# Recognition of an ArnR1-like winged helix-turn-helix domain by a minibinder

A phenylalanine near the end of the target chain supplies the only aromatic ring in this binding site. The rest is largely helical surface, where aliphatic side chains mix with polar and charged ones. The target is an ArnR1-like winged helix-turn-helix domain-containing protein from unclassified Nitrososphaerota, and the sequence shown may be just one domain of it.

Target: MVHNNATVTDTLAIILASATGKGVSDKEIMSRTHLSYNYLLRYLTVLFQNVLIEYDESTNLLTTSEKGKRLLVTCKEIRKFIH

Starting binder, 79 residues: MSESSKERLNAAFNAALIILFSPKEDREKPEEKIIKNVKKMDPETARKFYRVFAALVRNNSEDDEEIEEFLEKIKEIIN

The two are predicted to dock like this:
């Protein structure tokens, strides 16, 4: 599933943090996570299914939902605990 | 924290995140990974893992009785 050295927690944190605020394109997320498009789609599918991220068709930007912001907080806590 | 302890924590939390986003029928392998890693942790590390895992479940997985039952199983292993 994962081709880079980042943990799932690190990858989720990057995706969710990148999409806060006004939102972000999938291309920008690929750049920040170093994921191929196919691997990013696997993450995004799960995130959409769980209503953690949303897609704005008018802007074509991804935005982190309120539920996603709570997961982001937990991911940051996990990273602090480990490191 | 030692490198082996960090590796066990990383493996356990990666499996925990997989469980949160997996349907029930796909949870057996990541649950086994959590159990294996928790059994190798010193008691203090295991209790810290449990606290964070329980918070993760509580904040991100509502009304999932199977995950809550798994949490209780982990609590029993640690105690």
């Amino acid at each position: 599933m994962v081709h880079n050295n980042a943990t799932v927690t690190d990858t989720l944190a990057i995706i969710l943090a990148s999409a806060t605020g006004k939102g972000v394109s999938d291309k920008e997320i690929m750049s920040r996570t170093h994921l191929s498009y196919n691997y990013l789609l696997r993450y995004l599918t799960v995130l959409f299914q769980n209503v953690l991220i949303e897609y704005d068709e008018s802007t074509n930007l991804l935005t982190t939902s309120e539920k996603g912001k709570r997961l982001l907080v937990t991911c940051k806590e996990i990273r602090k605990f480990i490191h | 924290m030692s490198e082996s302890s960090k590796e066990r924590l990383n493996a356990a939390f990666n499996a925990a995140l997989i469980i949160l986003f997996s349907p029930k029928e796909d949870r057996e392998k990541p649950e086994e990974k959590i159990i294996k890693n928790v059994k190798k942790m010193d008691p203090e590390t295991a209790r810290k893992f449990y606290r964070v895992f329980a918070a993760l479940v509580r904040n991100n997985s509502e009304d999932d009785e199977e995950i809550e039952e798994f949490l209780e199983k982990i609590k029993e292993i640690i105690n």

All structures and outcomes here are computed, and none has been measured in a laboratory.

The starting binder presents its first and third helices to the target. Each candidate carries mutations in the binder and is compared with the parent, the best design up to that point.

## 1. Candidate L17->F + T45->I

If L17->F + T45->I is engineered into this binder, the target is predicted to find it a far tighter partner. In helix 1, L17 rests against target V8, T9 and L12, and the larger F17 keeps these neighbours while reaching C75 and I78. In helix 3, T45 only grazes target F81, whereas I45 settles against it. Both add nonpolar contact, though this candidate cannot divide the credit. Both are carried forward.

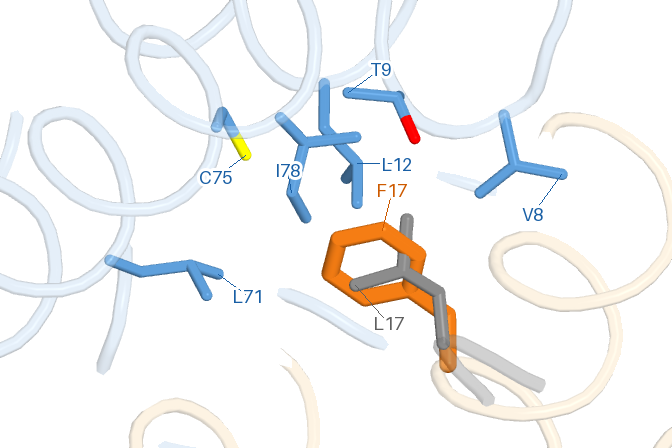
L17->F with target V8, T9, L12, C75 and I78; in the close-ups, old side chains are gray, new ones orange and target residues blue. Throughout, dashed lines are the polar contacts of just the one model drawn; the description keeps to bonds found in a majority of the models.

## 2. Candidate N14->D

With N14->D, the binder likely ranks above the parent. Both side chains, in helix 1, hydrogen-bond to the backbone of target V8, and aspartate also touches T7. V8 begins a target helix, where free backbone NH groups would plausibly welcome a negative charge. D14 is kept.

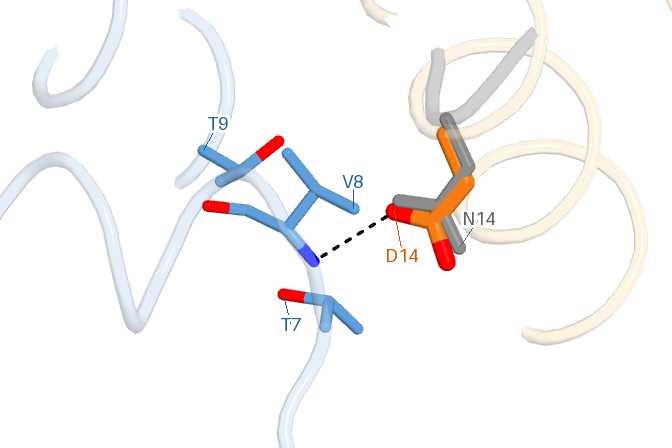
N14->D with target T7, V8 and T9.

## 3. Candidate N10->D + F17->W

Predicted binding under N10->D + F17->W is essentially preserved. Binder position 10 keeps target T7 but releases I82. W17 still reaches target C75 and I78, adds L71 and hydrogen-bonds to T9, while binder L56 loses T74. A larger ring appears to fit, though gains and losses may cancel. The parent stays.

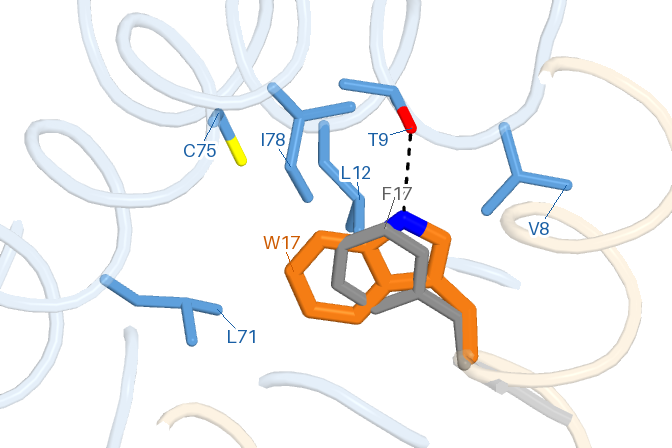
F17->W with target V8, T9, L12, L71, C75 and I78.

## 4. Candidate M1->N + F13->Q

If you make M1->N + F13->Q, predicted binding falls steeply. In the parent, the binder's terminal M1 touches target F81, and F13 in helix 1 lies against I78 and F81. The variant yields no reliable model of the complex. Polar amides probably make poor cover for this greasy surface, but their separate costs are unknown. Neither is kept.

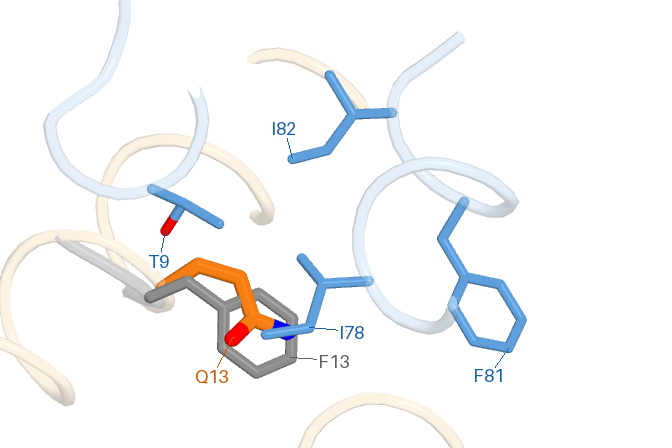
F13->Q with target T9, I78, F81 and I82.

## 5. Candidate F17->N

Carrying F17->N, the binder is predicted to bind far more weakly than the parent. Asparagine makes no lasting contact where the ring spanned target V8, T9, L12, C75 and I78. The binder shifts, with its D14 leaving target T7 and its F21 leaving N50. The ring, which stays, appears to anchor the arrangement.

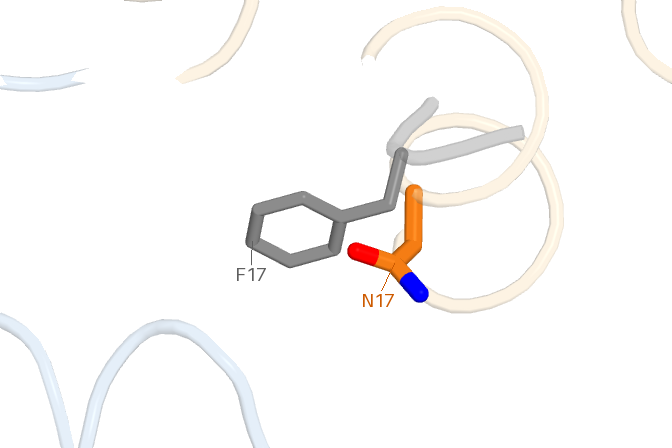
F17->N with the old binder laid onto the new pose, where no target residue is near enough to be drawn.

## 6. Candidate M1->V

If M1->V is introduced, the target is expected to find the binder a looser partner. Methionine lies against target F81, whereas valine only brushes F81 and I82. Both are nonpolar, so the shorter reach of valine may be the cause. M1 is retained.

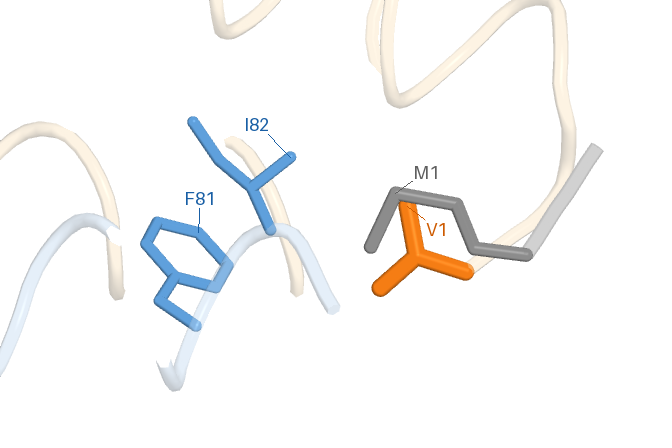
M1->V with target F81 and I82.

## 7. Candidate M1->K + L9->R + F21->Y + K48->E

With M1->K + L9->R + F21->Y + K48->E, the binder likely ranks far below the parent. No dependable pose emerges. In the parent, binder M1, L9 and K48 all touch target F81, while F21 meets V46, N50 and L52. New charges around the target's ring, or a hydroxyl in the other patch, could each be costly. The set is dropped.

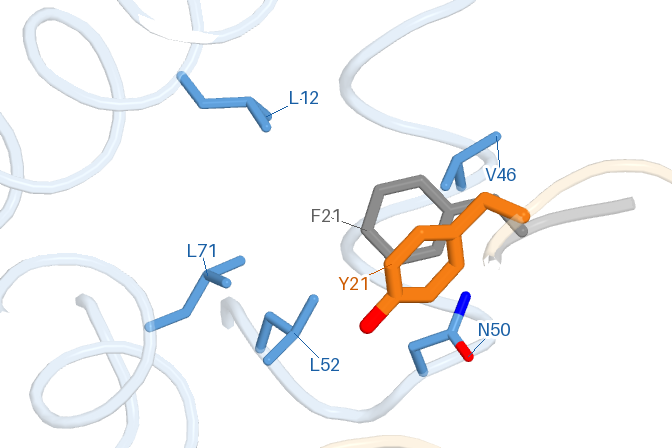
F21->Y, with the variant laid onto the earlier pose, beside target L12, V46, N50, L52 and L71.

## 8. Candidate F17->L

Modelled binding under F17->L is severely impaired. Leucine still touches target V8, T9 and L12 but falls short of C75 and I78. Because I45 remains, this reversal isolates the value of F17 from the first candidate. Nonpolar character alone seems insufficient without the reach to bridge both target helices. F17 stays.

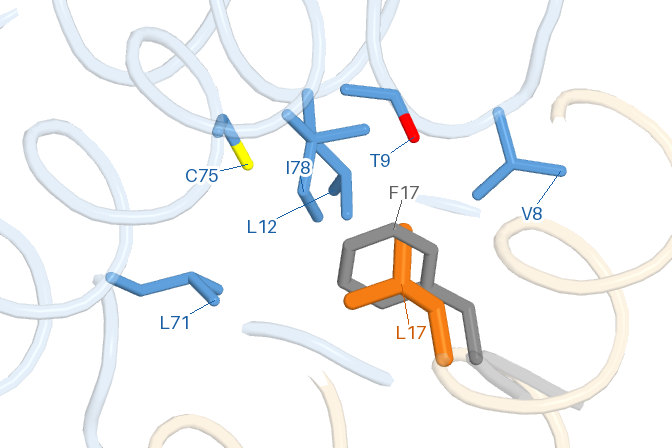
F17->L with target V8, T9, L12, C75 and I78.

## 9. Candidate L56->Y

If you make L56->Y, computed binding goes down sharply. This helix 3 position keeps target T74 and adds L71. Binder F17 also gains target L71, and binder N60 hydrogen-bonds to R70. These additions do not explain the loss, although the ring may be too bulky for its place. Leucine is retained.

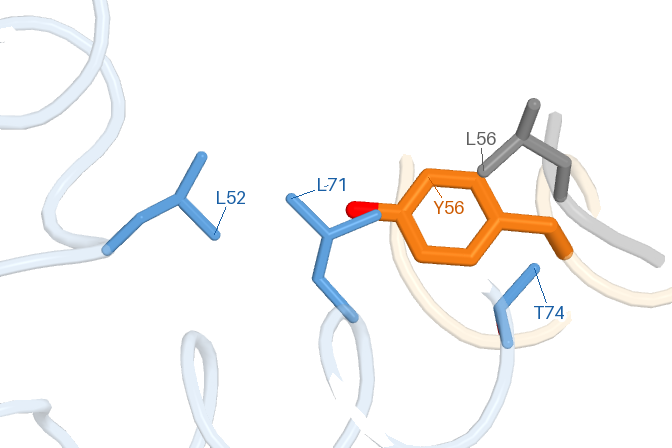
L56->Y with target L52, L71 and T74.

## 10. Candidate F21->A

Carrying F21->A, the binder is expected to be greatly impaired relative to the parent. F21 in helix 1 covers target V46, N50 and L52, and with only a methyl group there, the complex cannot be modelled with confidence. This suggests a second anchor, and F21 stays.

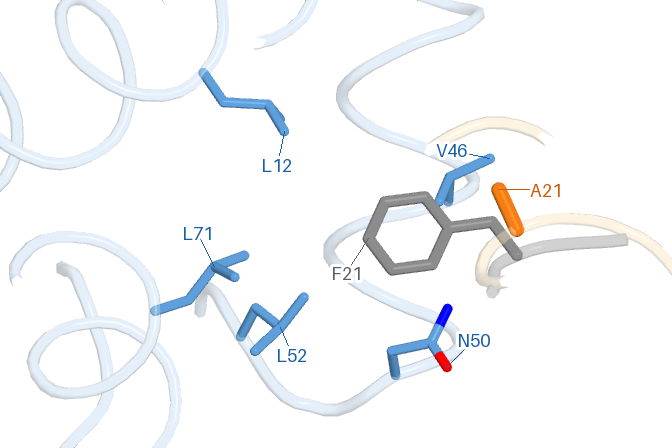
F21->A, with the variant laid onto the earlier pose, beside target L12, V46, N50, L52 and L71.

## 11. Candidate L9->I + N10->E

If L9->I + N10->E is built in, the target is predicted to find the binder a looser partner. Both helix 1 positions keep their target neighbours, F81 and I82 for position 9 and T7 and I82 for position 10. Elsewhere, binder M1 and V52 lose contacts while F21 and F49 gain them. The exchange gives no clear explanation, and the pair is set aside.

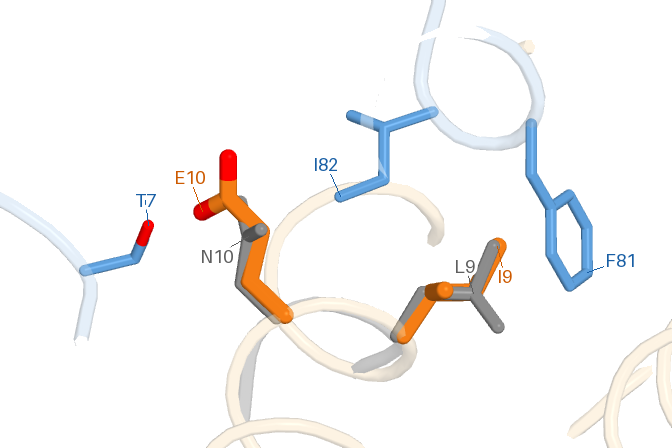
L9->I + N10->E with target T7, F81 and I82.

## 12. Candidate N10->Q + D14->N + F21->M + I45->V

With N10->Q + D14->N + F21->M + I45->V, the binder likely ranks far beneath the parent. Q10 and N14 both lose target T7, and N14 lacks the backbone hydrogen bond to V8. M21 trades target N50 for L12, and V45 scarcely reaches F81. Reversing D14 probably contributes, but these conservative changes cannot be weighed separately. None is kept.

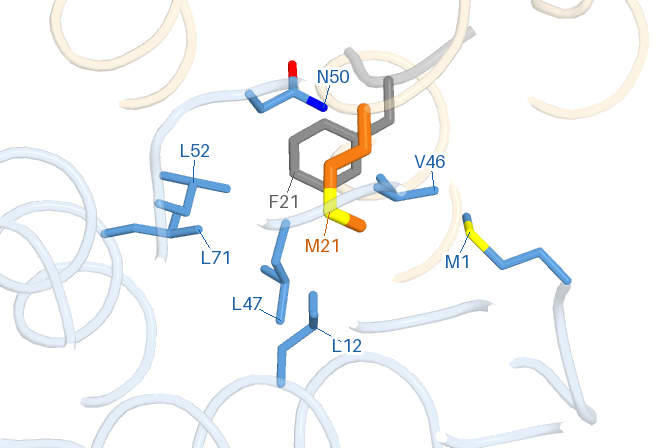
F21->M with target L12, V46, N50, L52 and L71.

## 13. Candidate L9->F + N10->E + F17->Y + K48->R

Predicted binding under L9->F + N10->E + F17->Y + K48->R is strongly impaired. F9, E10 and R48 keep their predecessors' target neighbours. Y17 hydrogen-bonds to target T9 but loses C75 and I78, and binder F13 leaves F81. The lost bridge recalls leucine at position 17, though the other mutations may share responsibility. The parent stays.

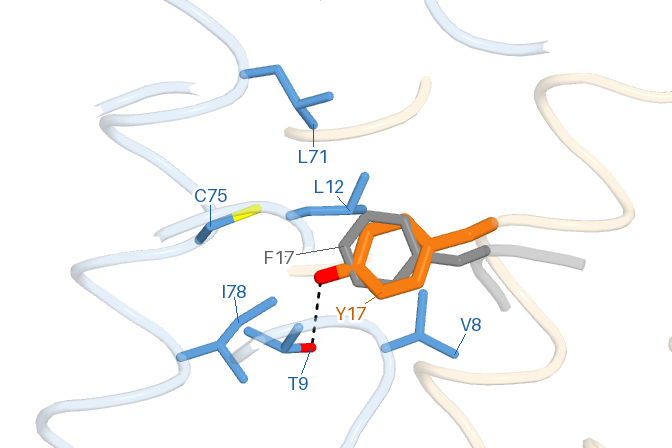
F17->Y with target V8, T9, L12, C75 and I78.

## 14. Candidate N59->I

If you make N59->I, predicted binding goes up. N59 in helix 3 has no persistent target contact, whereas isoleucine lies against target R70 and L71, plausibly using the hydrocarbon stem of the arginine. Binder N60 now hydrogen-bonds to target N50, and binder F21 gains L12. I59 is carried forward.

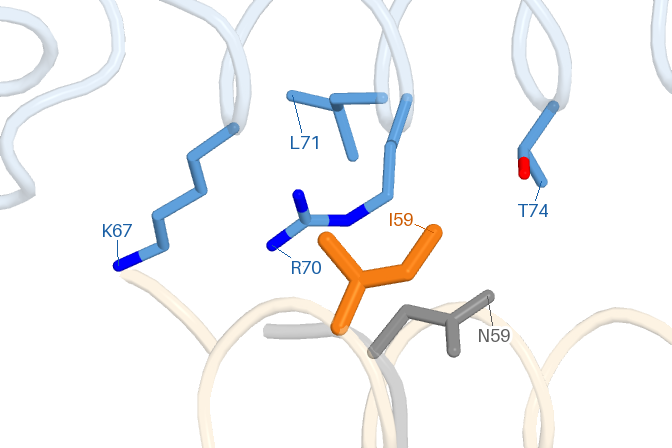
N59->I with target K67, R70, L71 and T74.

## 15. Candidate K48->G + A55->K + N60->L + E62->P

Carrying K48->G + A55->K + N60->L + E62->P, the binder is predicted to bind better than the parent. K55 forms a salt bridge with target E77, which alanine did not engage. L60 exchanges the hydrogen bond to target N50 for nonpolar contact with L52 and L71. G48 retains little contact with target F81, and binder M1 and I45 also release it. Loop position 62 remains clear of the target. K55 and L60 are plausible sources of the gain, but neither is isolated. The whole set is kept.

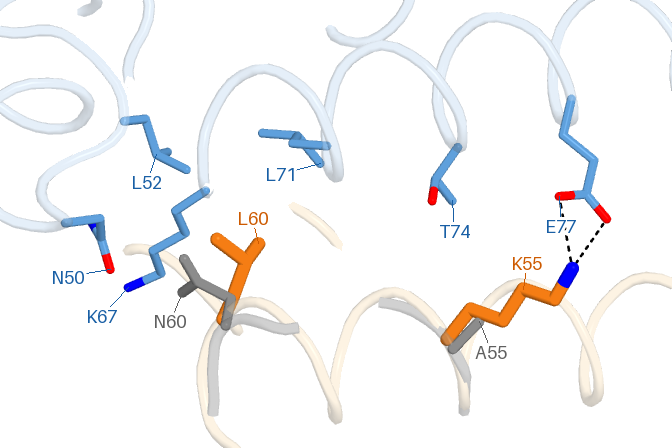
N60->L + A55->K with target N50, L52, L71 and E77.

## 16. Candidate R51->A + V52->D + K55->G + I59->L

If R51->A + V52->D + K55->G + I59->L is engineered in, the target is expected to find the binder a far looser partner. No trustworthy pose results. In the parent, binder V52 touches target E77 and I78, K55 pairs with E77, I59 lies along K67 and R70, and R51 has no regular contact. Aspartate could repel target E77, while glycine removes the salt bridge and may destabilize helix 3. The causes remain entangled, and the parent stays.

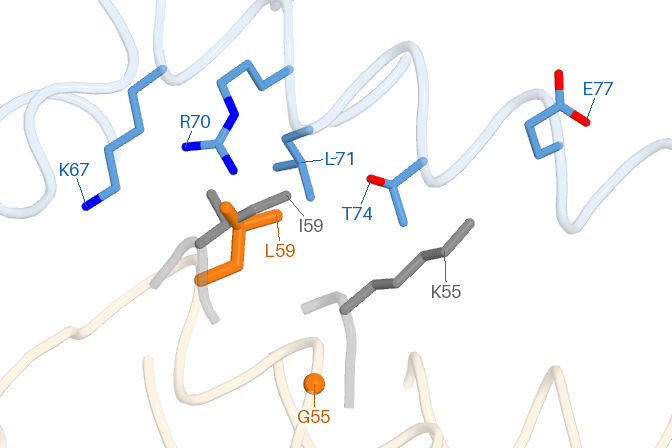
I59->L + K55->G with target K67, R70, L71, T74 and E77.

## 17. Candidate L56->F

With L56->F, the binder likely ranks far below the parent. The ring extends from target T74 to L71, C75 and I78. Meanwhile binder L9 loses target I82, F13 loses F81 and F17 loses L71. As tyrosine also fares badly here, aromatic bulk may disturb the fit of the binder as a whole. L56 remains.

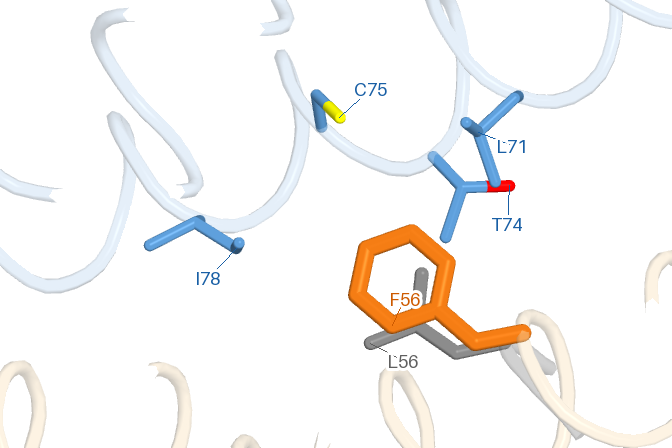
L56->F with target L71, T74, C75 and I78.

## 18. Candidate L9->I

Computed binding under L9->I is about the same. Isoleucine covers target F81 and I82 as leucine does, and binder I45 regains F81. This tolerance hints that N10->E caused the loss in candidate 11, although that parent was different. L9 stays.

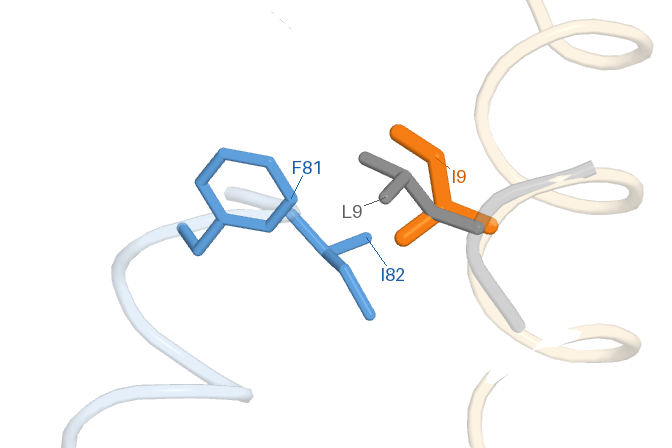
L9->I with target F81 and I82.

## The final design and what the target favors

Candidate 15 is the best design overall, with a confidently modelled interface and predicted binding far better than at the start. It carries N14->D + L17->F + T45->I + K48->G + A55->K + N59->I + N60->L + E62->P.

Final binder: MSESSKERLNAAFDAAFIILFSPKEDREKPEEKIIKNVKKMDPEIARGFYRVFAKLVRILSPDDEEIEEFLEKIKEIIN

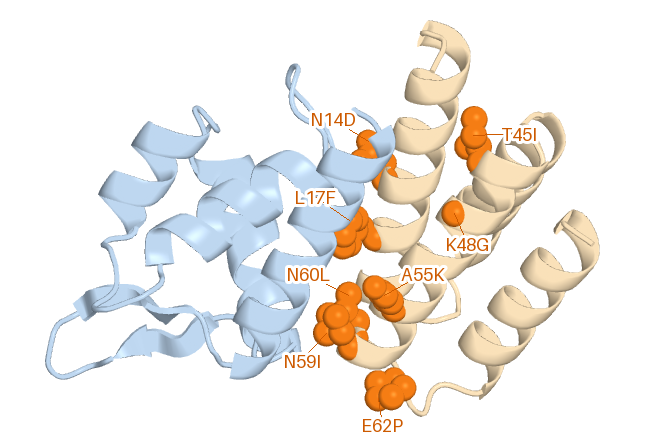
The final complex, with the target pale blue, the binder pale orange and side chains that differ from the start as orange spheres.

The predictions favor two aromatic anchors on the binder's first helix. Position 17 needs a large hydrophobic ring linking target V8, T9 and L12 to I78. Phenylalanine serves, and tryptophan appears tolerated. Position 21 favors phenylalanine against target L12, V46, N50 and L52. Aspartate is preferred to asparagine at position 14, beside the backbone of target V8.

Around target I78, F81 and I82, the models favor nonpolar cover from binder M1, F13 and either leucine or isoleucine at position 9. Along helix 3, they favor aliphatic side chains at 52, 56, 59 and 60, with lysine at 55 facing target E77. Of these helix 3 choices, only L56 and I59 are supported by single mutations.

The predictions argue against shrinking either anchor, placing a ring at binder position 56, or introducing polar groups over the target's nonpolar patches, although that last caution rests mostly on combined mutations. An added contact or hydrogen bond is no assurance of better predicted binding, especially when established packing is lost with it.